A minibinder against a Clostridium cobalt chelatase

The starting design was a 65-residue helical minibinder that sat with its second and third helices against a mostly helical patch of a cobalt chelatase from Clostridium. None of the binders described here was made or tested, so every structure and binding effect is a prediction.

Target sequence: MSKAIIVVSFGTANLEGLEVLEAFEEEIRESVNGKYHVCKAFTSSVLSNILFNKYGKIVPRLEEVLFNLSNDRYKEVYIQPLHVIEGSEYSNIEKTIKEYDYSFSKITLGNVLMSNKDGNLKESCNLIVNTMEDNLMKTDNIVLVGHGSKTINTDAYNILKGVFIEHGYKNVYIGTLEGEIRREDVITELLKDNIKNITLAPVLMLPGNHIKKDIFGECNSWKASIKEHNINVTSSKKALLEYKEIREYYINNIK

Starting binder: MSIDEQVSELVEEITRIQGYDERQARILRRIIRKLFEALSDVSGVDLDKVRNYKREVFRPDWYRR

Backbone model:
């Protein structure tokens, strides 16, 4: 076998998140009908180590998978990142791939979900909105929480917000866990706009501690903090990769 | 034992088991050093567990997992 597909994420030590990722890996394997070796990798050394130490589960780092594939004389590698936006983690993948330019006949790096490459960002945002609509129950007011990054791509989130509005959502607010638009900023805007009820939903790829604790936890969470301001919160807890339409989008691009 | 010595011992062991040539061993050393650097600030890291983990990652049948 000379062709491989690697599904790359930052990583998770959460078993629910890993199960979602493993199911997606298996869906890809089934869709390529034995033509590719399909595997997964993390970019985080810490999360790979924690996962092994706690559960004995092995998810190598990207560079370790590439090293093994190169030594087993693979010729072509397709790398599918699971990042929602382009950030420093995606740039690190690009750097890692360059170290293997001579080791393979072809390396292909797929796009992040909300990529502005090839001018497809609005199409990707329409996919996200259409996918989430049944879970959001078409409420008037939506608060979305993305991960963000230290180098924020505010254009992607702003375009997503615009597409939600085009689909009939009256008030859409997007904040981040690590970006410039914080929980307190979103709460300030909700109060300014006299919002009394919202649907709260993540724009995160995998279930995990961010969704369970930081967004929907009982204390010091987005949900708890918004409720403290007498705003009713309906919870939409699904991560993006838990939606069939998102998984099918990636599989159709990989083919 | 220093970080450099621990990296070298792990690289030598894996290289011997796998039969890596010198170019492969050099690349492996860079990979393992990056790992130890990433873990250097994490308290409670058990280096024997890290070594066991990397023995599993670089086994000849790694692709069947």
């Amino acid at each position: 076998m000379s062709k491989a597909i690697i599904v790359v994420s930052f990583g998770t030590a959460n078993l629910e998140g890993l199960e979602v990722l493993e199911a997606f890996e298996e869906e890809i394997r089934e869709s390529v009908n034995g033509k590719y070796h399909v595997c997964k990798a993390f970019t985080s050394s810490v999360l790979s180590n924690i996962l092994f130490n706690k559960y004995g589960k092995i998810v190598p780092r990207l560079e370790e998978v590439l090293f093994n594939l190169s030594n087993d004389r693979y010729k072509e590698v397709y790398i599918q990142p699971l990042h929602v936006i382009e950030g420093s983690e995606y740039s690190n993948i690009e750097k890692t791939i360059k170290e293997y330019d001579y080791s393979f006949s072809k390396i292909t790096l797929g796009n992040v979900l909300m990529s502005n490459k090839d001018g497809n960002l609005k199409e990707s945002c329409n996919l996200i909105v259409n996918t989430m609509e049944d879970n959001l129950m078409k409420t008037d007011n939506i608060v979305l929480v993305g991960h963000g990054s230290k180098t924020i791509n505010t254009d992607a989130y702003n375009i997503l917000k615009g597409v939600f509005i085009e689909h009939g959502y009256k008030n859409v607010y997007i904040g981040t866990l690590e970006g410039e638009i914080r929980r307190e900023d979103v709460i300030t805007e909700l109060l300014k706009d006299n919002i009394k009820n919202i649907t709260l939903a993540p724009v995160l790829m995998l279930p995990g501690n961010h969704i369970k604790k930081d967004i929907f936890g009982e204390c010091n969470s987005w949900k708890a903090s918004i409720k403290e301001h007498n705003i009713n919160v309906t919870s939409s807890k699904k991560a993006l990769l838990e939606y069939k339409e998102i998984r099918e989008y990636y599989i159709n691009n990989i083919k | 034992m220093s970080i450099d010595e621990q990296v070298s011992e792990l690289v030598e062991e894996i290289t011997r088991i796998q039969g890596y040539d010198e170019r492969q061993a050099r690349i492996l050393r860079r990979i393992i050093r990056k790992l130890f650097e990433a873990l250097s600030d994490v308290s409670g890291v058990d280096l024997d567990k890290v070594r066991n983990y990397k023995r599993e990652v670089f086994r000849p049948d790694w692709y069947r997992r």

The binder's Y20, Q24, I27, L28, I31 and F58 gathered around the target's F67. Binder Y53 lay against a second patch, formed by target S48, N49, F52 and I58, while binder K34 and K54 paired with target glutamates. Each mutant was built on the parent sequence, meaning the best design up to that point, and compared with it.

Following V50K, in helix 3, the complex with the target was predicted to be far less stable. The valine had only grazed target N49, yet with lysine there the binder could no longer be placed reliably. So slight a contact does not explain the loss, though a long, charged side chain may have fitted poorly where a compact, nonpolar one had been.

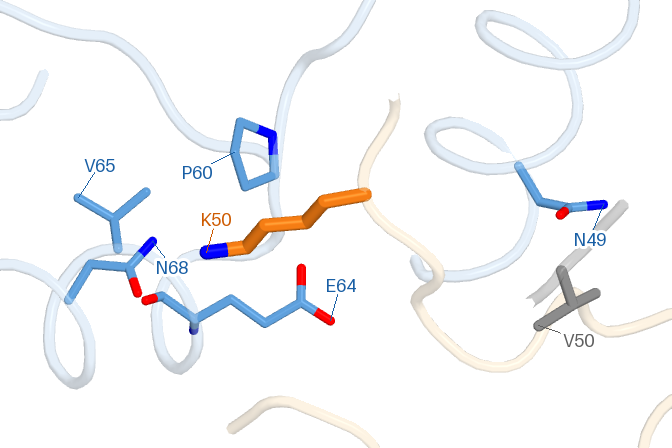
V50K overlaid on the parent's pose near target N49, P60 and E64, with the old side chain in gray, the new one in orange and target residues in blue. These views use one predicted model apiece and draw its polar contacts as dashes; the description keeps to bonds found in a majority of the models.

With F58H in place, predicted binding fell sharply. The phenylalanine, on helix 3, had rested against target E64 and F67, and the mutant had no dependable binding position. Histidine keeps a ring but is smaller and more polar, which probably made it a poor partner for F67.

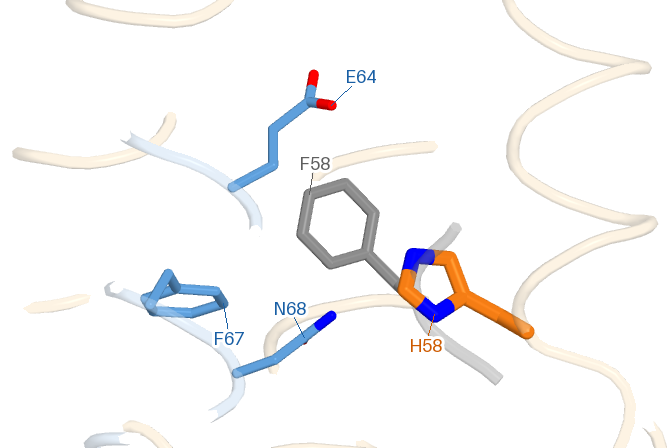
F58H overlaid on the parent's pose, with target E64, F67 and N68.

The A38L+V57H mutations severely compromised modelled affinity for the target. Binder A38, on helix 2, had just brushed target S45 and V46. Binder V57, on helix 3, had nestled against target P60 and E64 and made a backbone hydrogen bond to N68. Either larger side chain could have crowded the interface, but the mutant gave no trustworthy complex and neither mutation was tried alone.

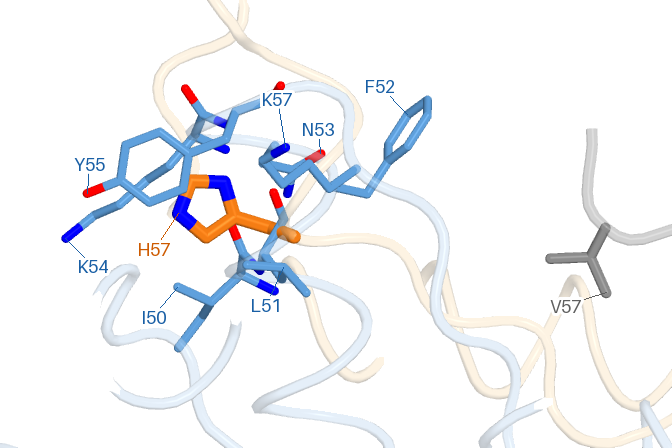
V57H overlaid on the parent's pose, with target residues including F52, N53 and Y55.

R30K+K34D, both in helix 2, left predicted binding basically where it was. Position 30 stayed in faint contact with target E99. Binder K34 had formed salt bridges with target E63 and E99, and the aspartate made no lasting contact. That even a charge reversal was tolerated suggests those bridges contributed little, as is common when water competes for the charges.

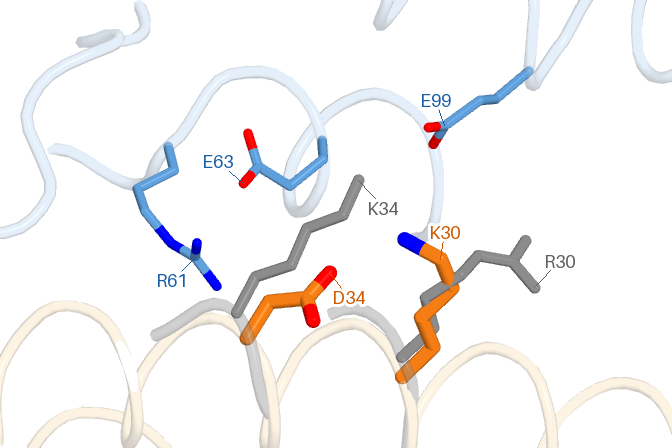
R30K and K34D, with target R61, E63 and E99.

With Y20G on the binder, computed affinity decreased greatly relative to the parent sequence. The tyrosine had reached from the loop before helix 2 to target F67, and without it no clear binding arrangement emerged. Glycine removes the ring and loosens the backbone, and either effect could have mattered.

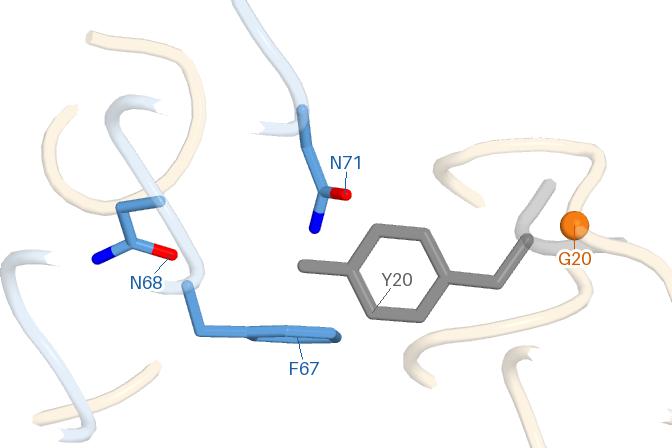
Y20G overlaid on the parent's pose, with target F67, N68 and N71.

In the R30K+E56A mutant, predicted recognition of the target was about equal to that of the parent sequence. Position 30 lost its faint touch on target E99, and the alanine in helix 3 scarcely reached target I58, where the glutamate had rested. Binder K34 also lost its bridge to E99, and binder W62 its contacts with target L69 and D72. These losses carried no apparent cost, but with nothing gained, the starting design remained the parent.

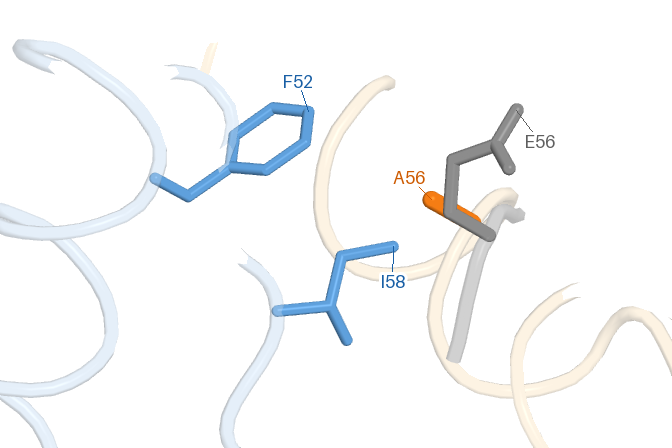
E56A, with target F52 and I58.

Following Y20H+E56Y, the modelled complex was much less stable. Binder Y20 had leaned on target F67 and binder E56 on target I58, and the mutant's placement was too uncertain to say what replaced those contacts. Losing the tyrosine is a plausible cause given Y20G, although the new bulk at position 56 may have contributed.

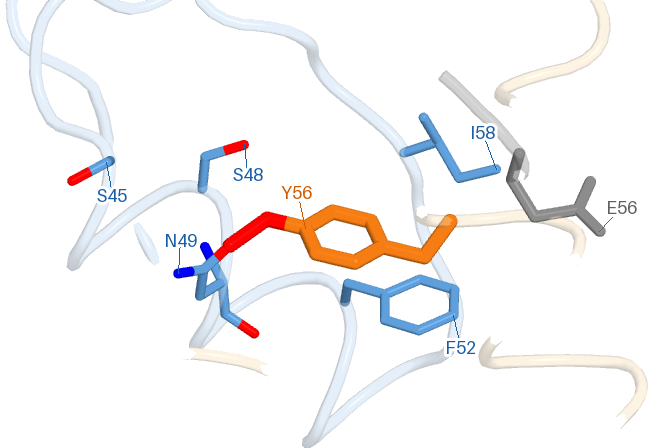
E56Y, with target S48, N49, F52 and I58.

With K34R in place, predicted binding stayed roughly level. Arginine kept the salt bridges from helix 2 to target E63 and E99. Preserving them thus fared no differently from breaking them in the earlier mutant, which again suggested an undemanding position.

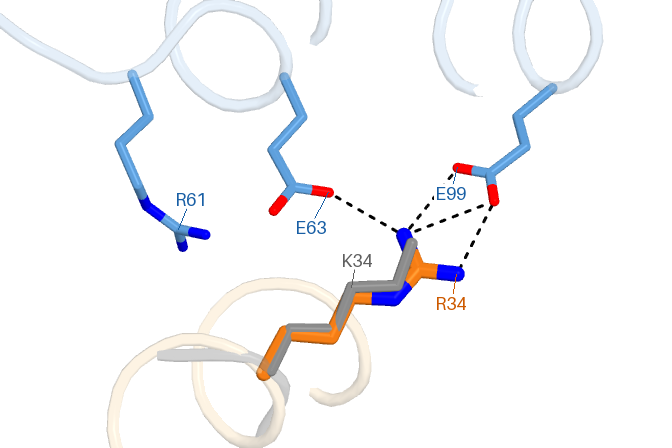
K34R, with target R61, E63 and E99.

The Q18R mutation boosted predicted affinity for the target. The glutamine, on helix 1, had made no consistent contact, whereas arginine hydrogen-bonded to target N68 and formed a salt bridge with D72. Its length and positive charge probably let it reach an acidic spot that glutamine could not use. Nearby, binder Y20 gained contact with target N71, while binder Q24 lost contact with F67. Q18R was carried forward into the parent sequence.

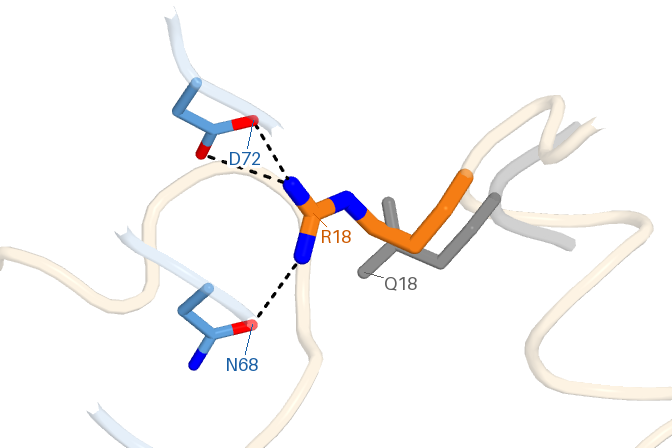
Q18R, with target N68 and D72.

On this new parent, E56A pushed predicted binding downward. As before, alanine kept only a trace of the glutamate's contact with target I58. This time binder R18 also lost its hydrogen bond to target N68, and binder W62 came away from target H37. The same mutation had been tolerated alongside R30K before Q18R was present, so its cost seemed to depend on the surrounding sequence. E56 stayed.

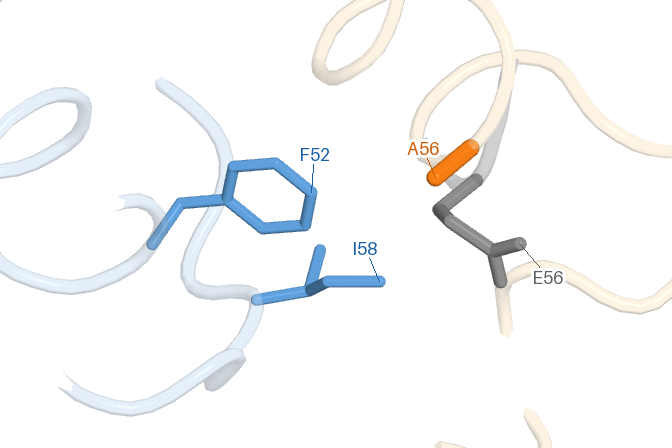
E56A, with target F52 and I58.

With K49R on the binder, computed affinity roughly matched that of the parent sequence. The lysine, on helix 3, had lain against target N53. Arginine kept that contact and added hydrogen bonding to N53, including its backbone. Such bonds may merely replace ones made with water, which could be why they brought no benefit, and the mutation was not kept.

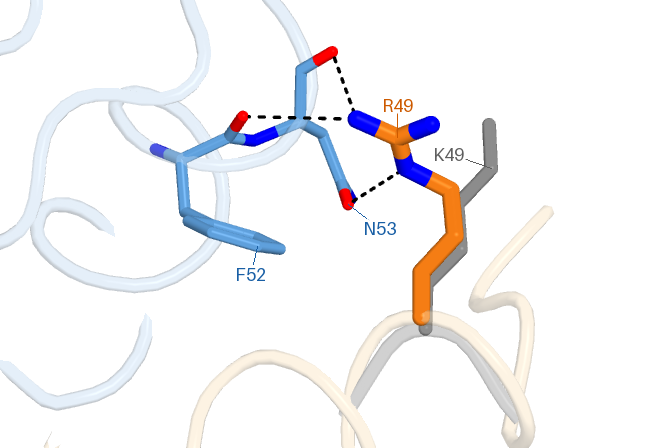
K49R, with target F52 and N53.

In the Q24M+N52H mutant, predicted recognition of the target was far poorer than in the parent sequence. Binder Q24, on helix 2, had touched and hydrogen-bonded to target N71, while binder N52, on helix 3, had no regular partner. The mutant found no convincing fit. Methionine cannot reproduce glutamine's hydrogen bonding, which makes position 24 the likelier cause, but the histidine could not be ruled out.

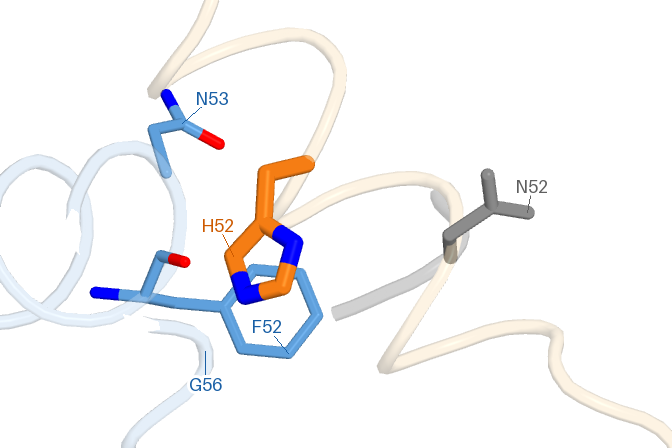
N52H overlaid on the parent's pose, with target F52, N53 and G56.

Following Y53W+Y63R, the complex was predicted to be more stable. In the parent, Y53 on helix 3 had contacted target S48, F52 and I58 and hydrogen-bonded to the backbone of V59. Tryptophan gave up I58 and V59 and settled against S48, N49 and F52. In the binder's tail, Y63 had only skimmed target H37, whereas arginine lay against H37 and Y74, hydrogen-bonded to Y74 and formed a salt bridge with D72.

Elsewhere, binder I31 lost its backbone hydrogen bond to target R61, and binder K54 was no longer close to the like charge of R61. The better-attached tail, the broader ring and reduced repulsion could each have helped, but the mutations were not tried separately. Both joined the parent sequence.

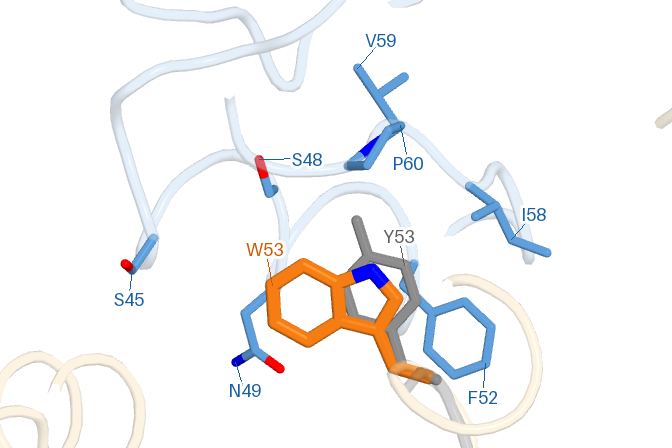
Y53W, with target S48, N49, F52, I58 and V59.

With D46P in place, predicted binding fell steeply. The aspartate, in the loop before helix 3, had no persistent contact with the target, so contacts do not explain why the mutant lacked a well-defined position. Proline restricts the backbone and may have disturbed the turn that sets up that helix.

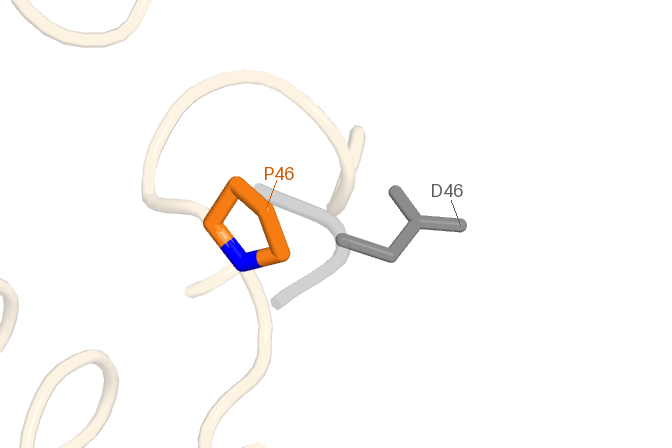
D46P overlaid on the parent's pose, with no target residue near enough to draw.

The F58P mutation badly compromised expected affinity for the target. The phenylalanine had been seated against target E64, F67 and N68, and the mutant could not be placed with any certainty. Proline both removes the aromatic surface and tends to break helices. Since histidine had also fared poorly here, the loss of the hydrophobic ring was probably at least part of the cause.

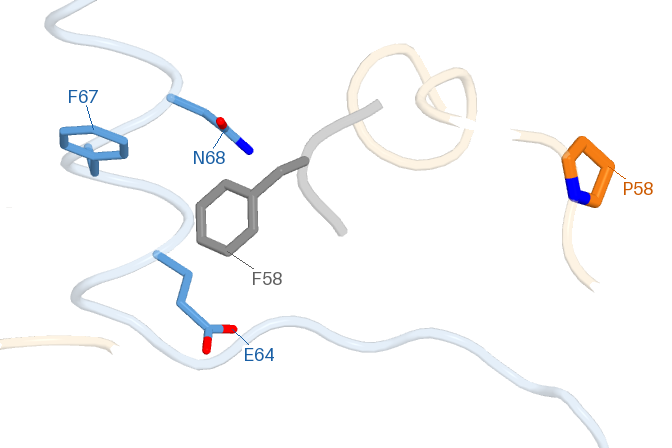
F58P overlaid on the parent's pose, with target E64, F67 and N68.

The best design overall was Q18R+Y53W+Y63R. It was predicted to bind far better than the starting design, and its interface was modelled with confidence.

Final binder: MSIDEQVSELVEEITRIRGYDERQARILRRIIRKLFEALSDVSGVDLDKVRNWKREVFRPDWRRR

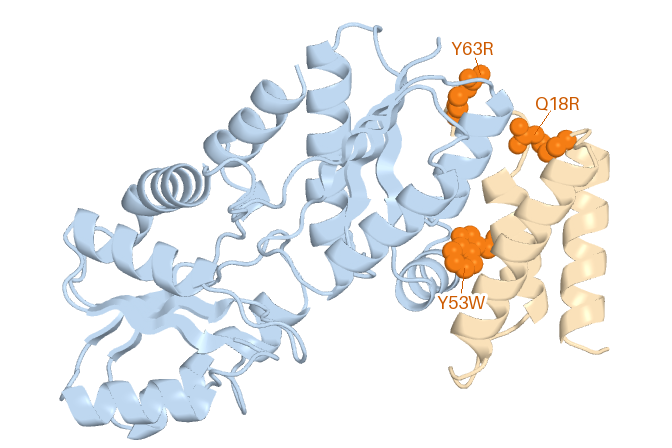
The whole final complex, with the target in pale blue, the binder in pale orange and the side chains of Q18R, Y53W and Y63R as orange spheres.

Against this target, the predictions favored a largely hydrophobic collar around F67, with phenylalanine at binder position 58 and tyrosine at 20. Binder I27, L28 and I31 completed it, though they were never varied. Around that center, the best design used a compact V57 against target P60 and E64, a hydrogen-bonding Q24 against N71, and a large aromatic at 53 against S48, N49 and F52. The evidence for those positions came only from paired mutations.

The predictions also favored long, positive side chains near target D72, clearly at binder position 18 and possibly at 63. Extra polar contacts were not enough in themselves, since arginine at 49 gained nothing and the charge at 34 seemed to matter little. Glutamate was the safer choice at 56. The changes to avoid were replacing the rings at 20 and 58, putting lysine at 50, adding bulk at 38 and 57 together, and placing proline at 46 or 58.